Antibody variants against the bacterial toxin Y4kP

The site on toxin Y4kP is a mostly helical surface where valine, leucine and isoleucine side chains lie among aspartates and glutamates, with a tryptophan supplied by a strand. A binder has to cover nonpolar surface without stripping water from carboxylates and leaving them unpaired. Every structure and binding effect here is computed by a structure prediction model, and none is measured.

Target sequence: MQLKWTDLAVTDLEKIEVHIAQENSPTVAIDVVINIIDSSHLILSEHPRAGRQGRLKNTRELVINGLPFIVIYRENIITNCIEILRVLHDAQQWPNAD

Starting antibody Fv: VH: QVQLVQSGAEVKKPGASVKVSCKASGYTFTDYVMHWVRQAPGQGLEWMGRINPDNGDTKYAPRLQDRVTMTRDTSTSTVYMELSSLRSEDTAVYYCARAELGSLAYWGQGTTVTVSS VL: DVVMTQSPLSLPVTLGQPASISCKSSQSLLRGFFVNFFNWFQQRPGQSPRRLIYWASWLDSGVPDRFSGSGSGTDFTLKISRVEAEDVGVYYCMQNVNGLSTFGQGTRLEIK

Predicted starting complex, target first:
Amino acid sequence: MQLKWTDLAVTDLEKIEVHIAQENSPTVAIDVVINIIDSSHLILSEHPRAGRQGRLKNTRELVINGLPFIVIYRENIITNCIEILRVLHDAQQWPNAD
Amino acid sequence: QVQLVQSGAEVKKPGASVKVSCKASGYTFTDYVMHWVRQAPGQGLEWMGRINPDNGDTKYAPRLQDRVTMTRDTSTSTVYMELSSLRSEDTAVYYCARAELGSLAYWGQGTTVTVSS
Amino acid sequence: DVVMTQSPLSLPVTLGQPASISCKSSQSLLRGFFVNFFNWFQQRPGQSPRRLIYWASWLDSGVPDRFSGSGSGTDFTLKISRVEAEDVGVYYCMQNVNGLSTFGQGTRLEIK
């Protein structure tokens, strides 16, 4: 099953890179982004229901092992793909962060 | 919006140095690595190096390491590339480019440096 | 040094037809399992380079979907499904694994 990353999810990855580059280094920031992408692909392509039921209807939430990030996704059974909707820090308020 | 505005064209003699500036705007300057890439007339792109503007850390292409210096001024959101001991083969357009997601997403307009005897 | 080898170096294409450019790396650009540190750039005549694709297959914002990238490890391909007049220019591949970037030689795309 293929993963497809929405523009908003890619923007989330960019914000994560920026934040970690400030706190650590650009090299660490890139490694964290790679881990999020690799973990999402490795787990969700084989186990699309591995994430817990999400806060929004028809979404699921995958907690990335060893990192404080949650991947918000949904399965599109008609197109046989997994849509990655958001990547958020687990302390962020979602979807009600105004 | 992200903008990278470079200093104007330079004409230099062999053996001199040149310092090209790249002023960033539209984003938080210290959050992104800045790269320098040059292109000799009719030639391809050559990566020169990069600087982390937050802490000043640099990495240079091994072929240029002895002659290139990159610095930044966080108060003006500007990076600098200085190339010393200029030769005629250093005649090129010099670009700054901002990294995003591991790659060069935004490019400056280029600065032509001509080295002639 | 990681050597990037493009082929062809000159690519005349009929307007409206597909085009394909290959780039081979002397070392694997795959880091982890799915992310390749590989990019495609377009340089139109008289302009700065423009990123088309990053991480081998991720289309940059504002790039038309007739462009696509594929490949992993050492072998990568840029495809244009239908060449338009605005696609004239030089295309460069680039790697940035381990923080030292290198470019391919460039492929000049021309309308014949």
């Amino acid at each position: 099953m293929q993963l497809k990353w929405t523009d908003l999810a890619v923007t989330d990855l960019e914000k994560i890179e920026v934040h970690i580059a400030q706190e650590n280094s650009p090299t660490v920031a890139i490694d964290v982004v790679i881990n999020i992408i690799d973990s999402s692909h490795l787990i969700l392509s084989e186990h699309p229901r591995a994430g817990r039921q999400g806060r929004l209807k028809n979404t699921r939430e995958l907690v990335i092992n060893g990192l404080p990030f949650i991947v918000i996704y949904r399965e599109n059974i008609i197109t046989n793909c997994i849509e990655i909707l958001r990547v958020l820090h687990d302390a962020q308020q979602w979807p009600n962060a105004d | 919006q992200v903008q990278l505005v470079q200093s104007g064209a330079e004409v230099k003699k062999p053996g001199a140095s040149v310092k090209v500036s790249c002023k960033a705007s539209g984003y938080t300057f210290t959050d992104y690595v800045m790269h320098w890439v040059r292109q000799a007339p009719g030639q391809g792109l050559e990566w020169m190096g990069r600087i982390n503007p937050d802490n000043g850390d640099t990495k240079y292409a091994p072929r240029l390491q002895d002659r290139v210096t990159m610095t930044r001024d966080t108060s003006t959101s500007t990076v600098y590339m200085e190339l010393s001991s200029l030769r005629s083969e250093d005649t090129a357009v010099y670009y700054c480019a901002r990294a995003e997601l591991g790659s060069l997403a935004y490019w400056g307009q280029g600065t032509t440096v001509t080295v002639s005897s | 040094d990681v050597v990037m080898t493009q082929s062809p170096l000159s690519l005349p294409v009929t307007l409206g037809q597909p085009a394909s450019i290959s780039c081979k790396s002397s070392q694997s650009l795959l880091r982890g399992f799915f992310v390749n540190f590989f990019n495609w750039f377009q340089q139109r005549p008289g302009q700065s380079p423009r990123r088309l694709i990053y991480w081998a297959s991720w289309l940059d914002s504002g790039v038309p979907d007739r462009f696509s990238g594929s490949g992993s490890g050492t072998d990568f391909t840029l495809k244009i499904s239908r060449v338009e007049a605005e696609d004239v220019g030089v295309y460069y591949c680039m790697q940035n694994v381990n923080g030292l970037s290198t470019f391919g030689q460039g492929t000049r795309l021309e309308i014949k």

Heavy and light chain residues carry the prefixes H: and L:, target residues have no prefix, and numbering is sequential along each chain. Each round makes swaps in the parent, the best design so far.

Round 1 swaps L:Phe34 to Ser in CDR-L1 and L:Tyr54 to Ile in the framework. Computed binding goes down sharply. In the parent, L:Phe34 lies against Asp38, His41 and Leu42 and hydrogen bonds to Asp38 through its backbone, while L:Tyr54 only grazes Val10. The variant cannot be placed reliably on the target, and neither swap can be blamed alone.

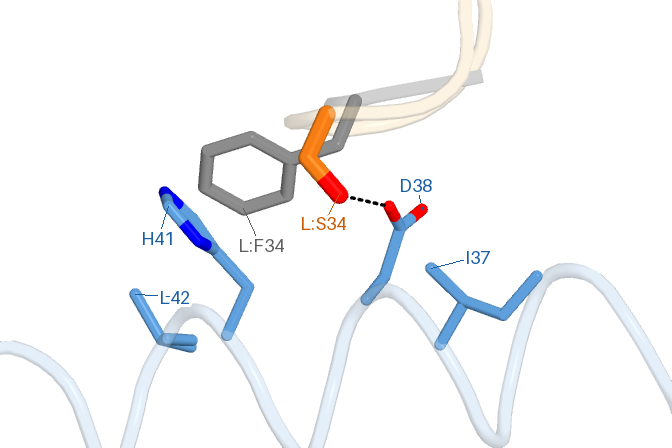
L:Phe34 to Ser near Asp38, His41 and Leu42, with the old side chain gray, the new one orange and target residues blue. Each close-up shows one of several predicted models, with close polar atoms joined by dashes; the text counts only contacts that most of the models share.

Round 2 changes L:Phe33 to His in CDR-L1 and is predicted to be neutral. Histidine gives up packing against Asp38 but keeps the backbone hydrogen bond to it and the contact with Leu42, suggesting that the phenyl ring is dispensable. The parent stays.

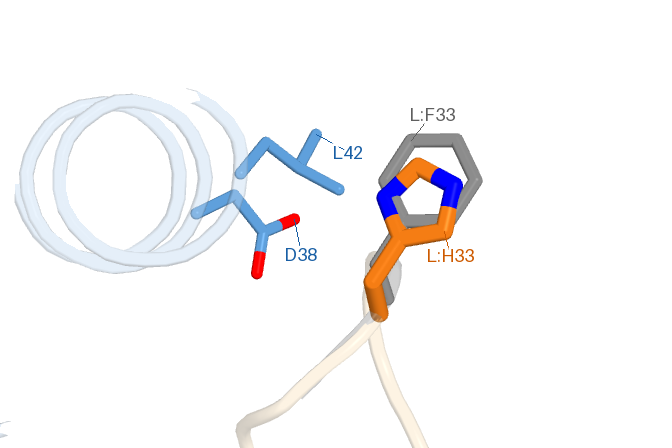
L:Phe33 to His beside Asp38 and Leu42.

Round 3 pairs L:Gly32 to His with L:Phe37 to Leu, both in CDR-L1. The variant scores level with the parent. Glycine only brushes Asp38, whereas histidine rests on Ile34. Leucine loses most of phenylalanine's contact with Ile30 and Ile34. A gain may offset a loss, or both may matter little, and neither swap is kept.

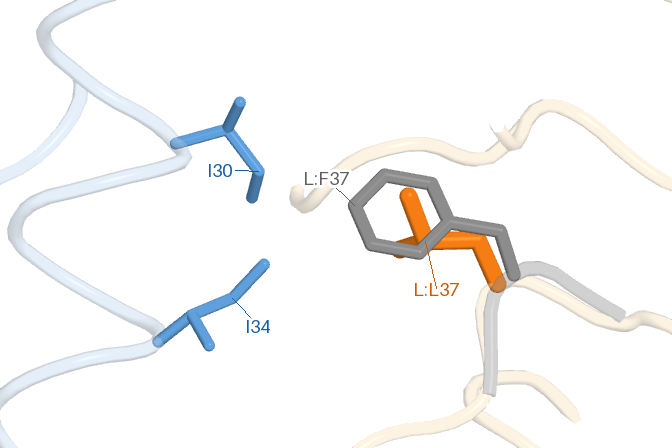
L:Phe37 to Leu beside Ile30 and Ile34.

Round 4 swaps H:Leu101 to Asn in CDR-H3. This is predicted to be strongly deleterious. Leucine sits against Glu14 and its backbone hydrogen bonds to Glu17, but with asparagine no dependable binding arrangement emerges. The side chains are similar in size, so the loss of nonpolar character is the likely cause.

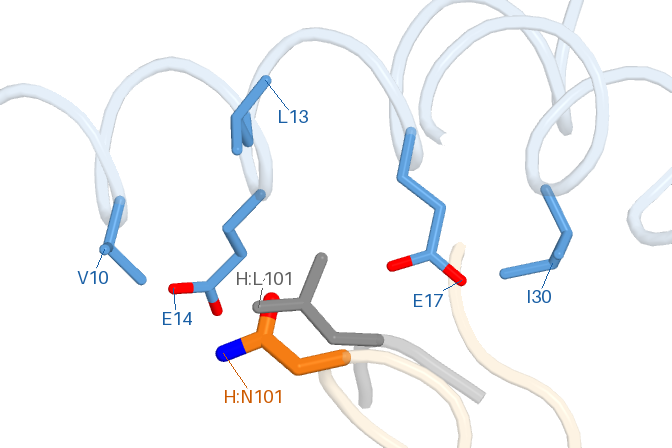
H:Leu101 to Asn near Leu13, Glu14 and Glu17, with the variant overlaid on the parent's pose.

Round 5 changes L:Tyr54 to Met, and computed binding goes up sharply. Both framework side chains only graze Val10, and the backbone hydrogen bond from H:Leu101 to Glu17 disappears, so the contacts do not explain the gain. A flexible side chain may let neighboring loops settle better than the rigid ring does. This variant becomes the parent.

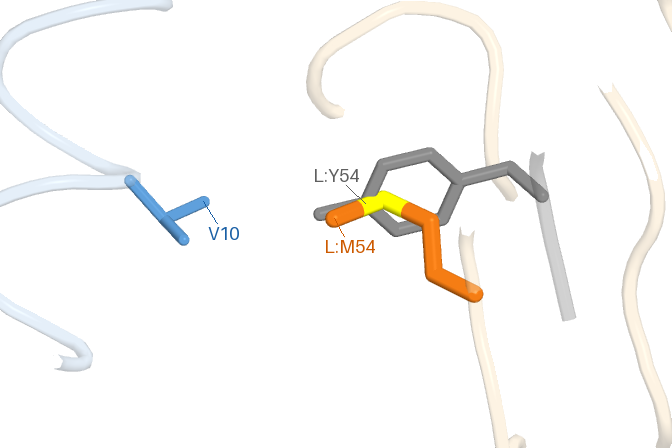
L:Tyr54 to Met beside Val10.

Round 6, L:Gly32 to Arg, scores below the parent. Glycine's faint contacts with Ile34 and Asp38 give way to packing on Ile34. Histidine makes that contact in round 3 without a net gain, so filling this space seems to offer little, and arginine may add a cost by placing its charge beside L:Arg31.

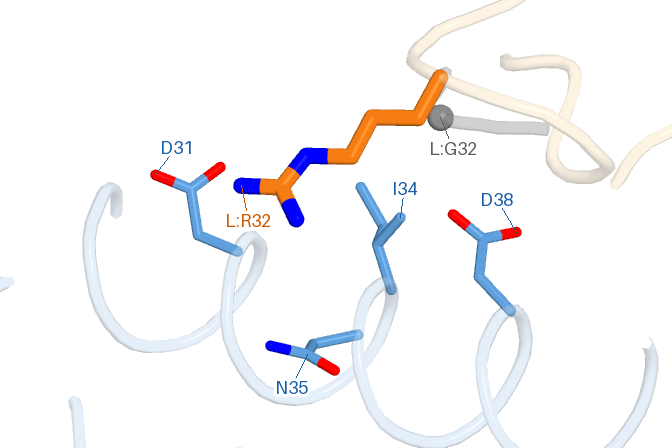
L:Gly32 to Arg near the target's Asp31, Ile34 and Asp38.

Round 7 combines L:Phe37 to Met with L:Trp58 to Met in CDR-L2. Computed binding goes down. L:Met37 only skims Ile30 and Ile34, where the ring presses on Ile34. L:Met58 still meets Trp5 but loses Asp7, Val10 and the hydrogen bond to the Trp5 backbone, for which it has no side-chain donor. H:Leu101 regains its bond to Glu17 and reaches Val33, apparently without making up the difference.

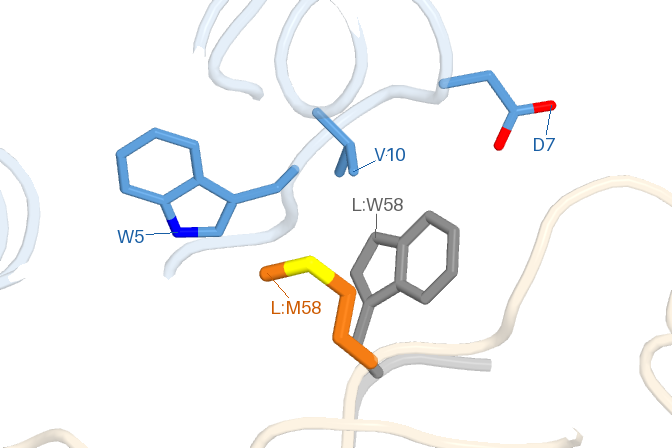
L:Trp58 to Met among Trp5, Asp7 and Val10.

Round 8 swaps H:Glu100 to Ala in CDR-H3 and L:Phe34 to Gly. The pair scores far below the parent. Alanine still lies against Glu14, which gains a salt bridge from H:Arg98. Glycine has no stable contact with Asp38, His41 or Leu42, while L:Val35 leaves Ile37 and L:Trp58 leaves Val10. The loosened light chain is a plausible cause, though the swaps are not tested separately.

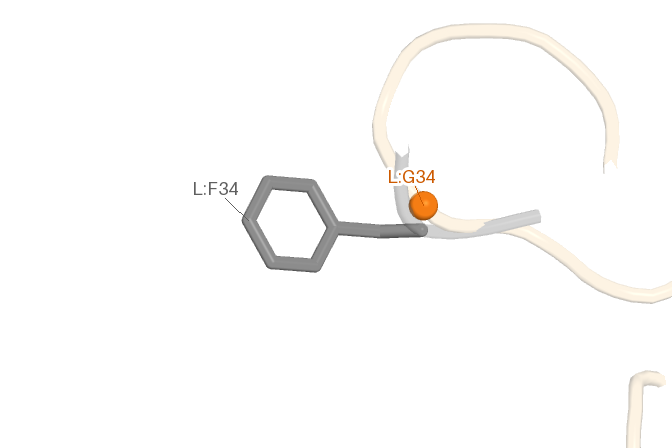
L:Phe34 to Gly, with the parent overlaid on the new pose and no target residue close enough to draw.

Round 9 swaps L:Phe33 to Lys and L:Phe34 to Thr. Together they are predicted to be beneficial, and both carry forward. The backbone hydrogen bonds to Asp38 persist, as does packing on His41 and Leu42. Threonine adds a side-chain hydrogen bond to Asp38, and L:Met54 settles onto Val10. Offering a hydroxyl to the carboxylate while retaining a methyl group for packing may help, but lysine could share the credit.

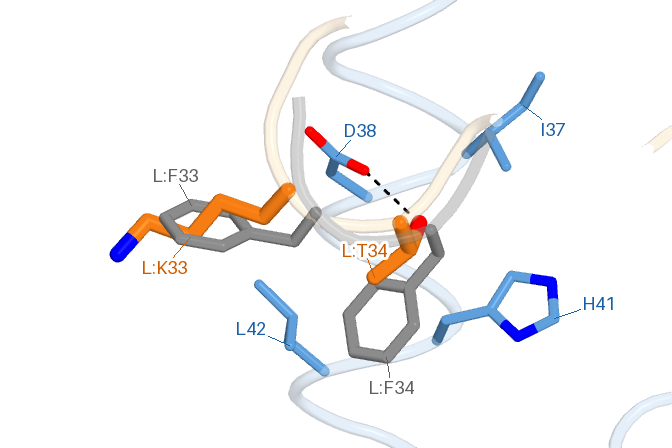
L:Phe33 to Lys and L:Phe34 to Thr near Asp38, His41 and Leu42.

Round 10 changes L:Trp58 to Tyr and L:Ser61 to Lys, both in CDR-L2. Computed binding goes down. Tyrosine stays against Trp5 and Val10 but hydrogen bonds to Asp7 instead of the Trp5 backbone. Lysine replaces serine's hydrogen bond to Asp7 with simple packing and forms no salt bridge. Either lost bond could account for the decline.

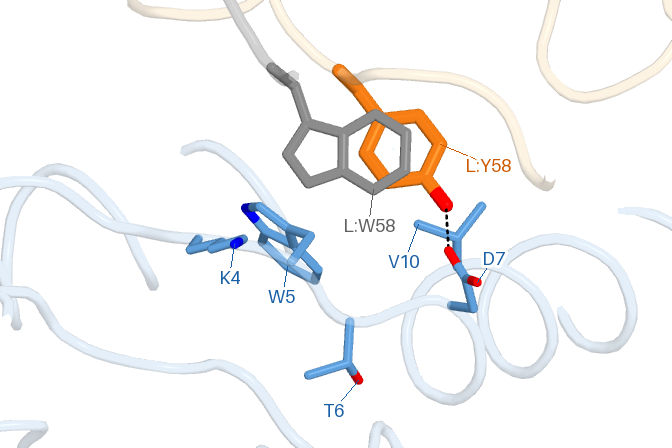
L:Trp58 to Tyr near Trp5, Asp7 and Val10.

Round 11, H:Asp31 to Leu in CDR-H1, is predicted to be deleterious. Aspartate lightly touches Glu14, Lys15 and Val18, whereas leucine packs against Val18 and Gln22. H:Tyr32 and H:Arg98 gain polar contacts with Glu14, but H:Leu101 loses its backbone bond to that residue and L:Met54 its packing on Val10. The local gain seems to come at a cost elsewhere.

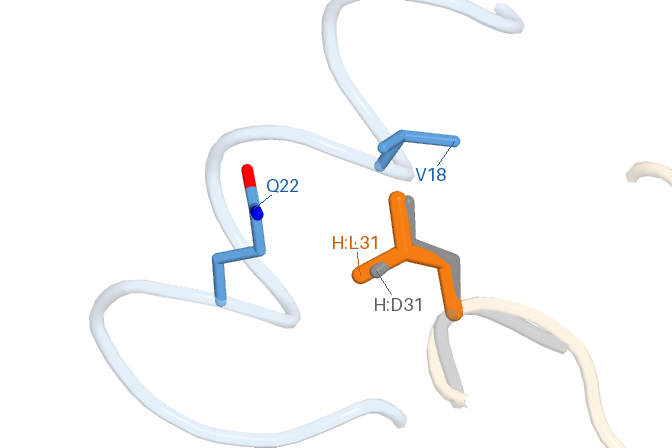
H:Asp31 to Leu beside Val18 and Gln22, with the parent overlaid on the new pose.

Round 12 pairs H:Glu100 to Tyr with H:Leu101 to Lys and scores far below the parent. Tyrosine keeps the packing on Val10 and Glu14, trading a hydrogen bond to Thr11 for one to Glu14. Lysine retains Leu13 and bonds to the Val10 backbone, but loses leucine's contacts with Glu14 and Glu17. This fits the preference for a nonpolar residue inferred in round 4, although tyrosine may contribute.

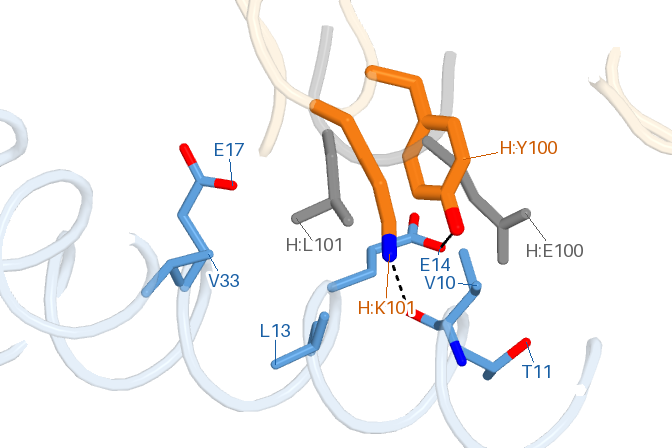
H:Glu100 to Tyr and H:Leu101 to Lys near Val10, Thr11, Leu13, Glu14 and Glu17.

Round 13 swaps L:Lys33 to Asn and L:Trp58 to Tyr. The result scores below the parent. Asparagine preserves lysine's contacts with Asp38 and Leu42, while tyrosine keeps the Trp5 interactions but loses Val10. The smaller ring may be responsible, or the removal of positive charge near an acidic surface.

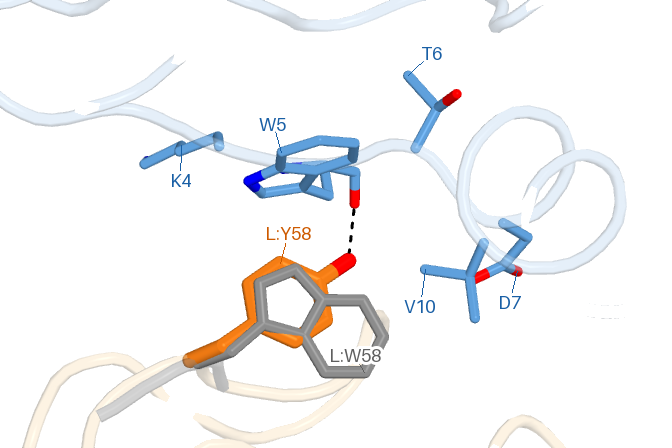
L:Trp58 to Tyr beside Trp5 and Val10.

Round 14 combines L:Thr34 to Arg with L:Ser61 to Tyr, and computed binding goes down steeply. Arginine keeps His41 and the backbone bond to Asp38 but loses the side-chain bond, and both it and L:Lys33 come off Leu42. Tyrosine merely brushes Asp7, where serine hydrogen bonds. Both replacements may be too long to meet these carboxylates well.

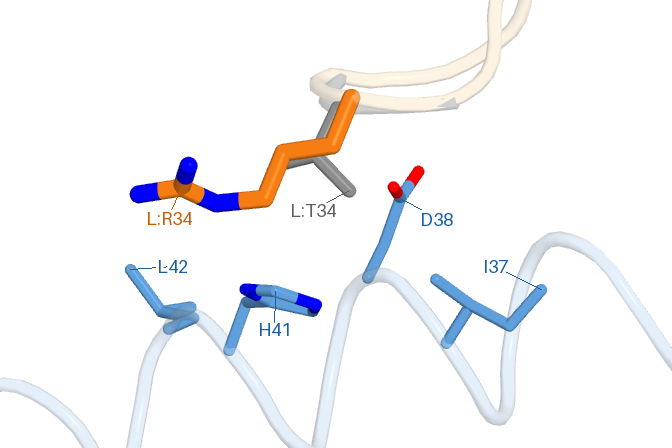
L:Thr34 to Arg near Asp38, His41 and Leu42.

Round 15 changes H:Asp31 to Leu and L:Met54 to Asp. The combination is predicted to be strongly deleterious. Leucine only grazes Val18, L:Asp54 loses methionine's contact with Val10, and H:Leu101 loses its backbone bond to Glu14, whose charge now sits near that of H:Glu100. The drop exceeds that for the leucine swap alone, suggesting that a carboxylate suits this framework position poorly.

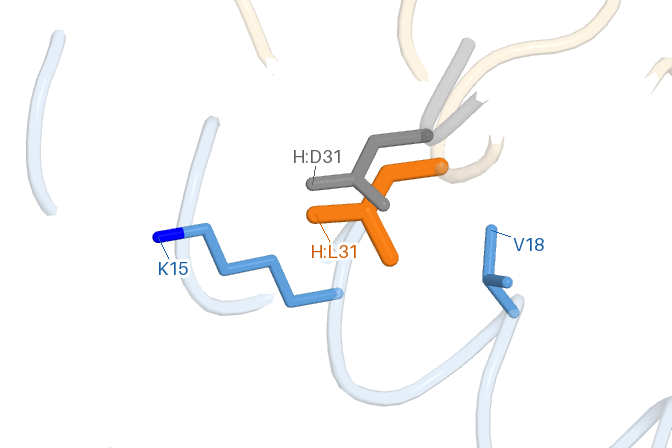
H:Asp31 to Leu near Lys15 and Val18.

Round 16 swaps H:Asp54 to Leu in CDR-H2 and H:Glu100 to Arg. The variant scores above the parent and replaces it. Arginine keeps the hydrogen bond to Thr11 and forms a salt bridge with Glu14. H:Leu54 gives up a hydrogen bond to Gln22, which H:Asp31 now supplies. H:Tyr32 bonds to Glu14 in place of the H:Leu101 backbone, and packing on Val10 thins. Charge complementarity is a plausible explanation, but neither swap is isolated.

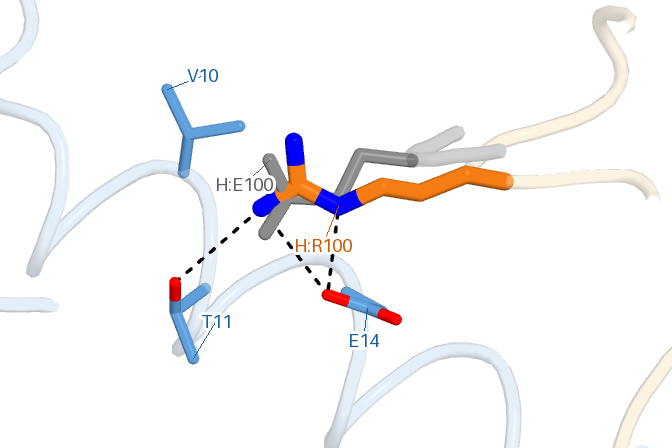
H:Glu100 to Arg near Val10, Thr11 and Glu14.

The round 16 variant ranks best in the series, with a confidently modelled interface and computed binding far above the start. It carries H:Leu54, H:Arg100, L:Lys33, L:Thr34 and L:Met54.

Final sequence: VH: QVQLVQSGAEVKKPGASVKVSCKASGYTFTDYVMHWVRQAPGQGLEWMGRINPLNGDTKYAPRLQDRVTMTRDTSTSTVYMELSSLRSEDTAVYYCARARLGSLAYWGQGTTVTVSS VL: DVVMTQSPLSLPVTLGQPASISCKSSQSLLRGKTVNFFNWFQQRPGQSPRRLIMWASWLDSGVPDRFSGSGSGTDFTLKISRVEAEDVGVYYCMQNVNGLSTFGQGTRLEIK

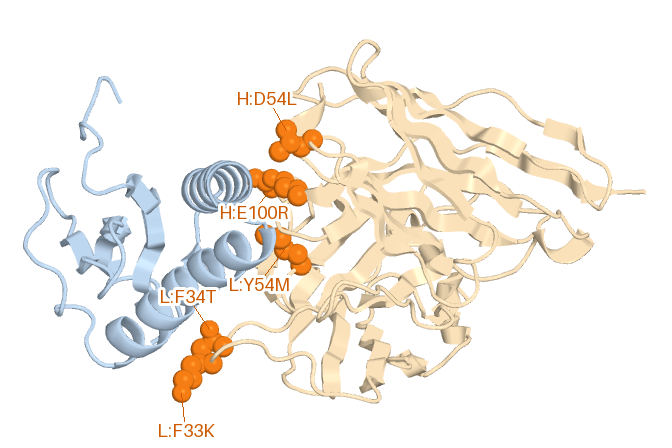
The whole final complex, with the target pale blue, the binder pale orange and side chains that differ from the start as orange spheres.

The predictions favor nonpolar cover for the helices, with well-placed partners for their acids. H:Leu101 lies against Leu13, Glu14 and Glu17, and the indole of L:Trp58 spans Trp5, Val10, Leu13 and Ile37. Between them, L:Val35, L:Phe37 and L:Trp55 cover Ile30, Val33, Ile34 and Ile37. In the framework, flexible, uncharged L:Met54 is strongly preferred to tyrosine despite little direct contact.

Among the acids, the favored design meets Glu14 with H:Arg98, H:Arg100 and H:Tyr32, the target's Asp31 with L:Arg31, and Asp7 with the small L:Ser61. Asp38 takes backbone hydrogen bonds from L:Lys33, a fairly tolerant position, and from L:Thr34, which also offers a hydroxyl and packing on Leu42.

The predictions disfavor a polar replacement for H:Leu101, an acid in place of L:Met54, arginine for L:Gly32 and leucine for H:Asp31. On the weaker evidence of paired swaps, they also disfavor shrinking L:Trp58, enlarging L:Ser61, and glycine, serine or arginine in place of L:Thr34.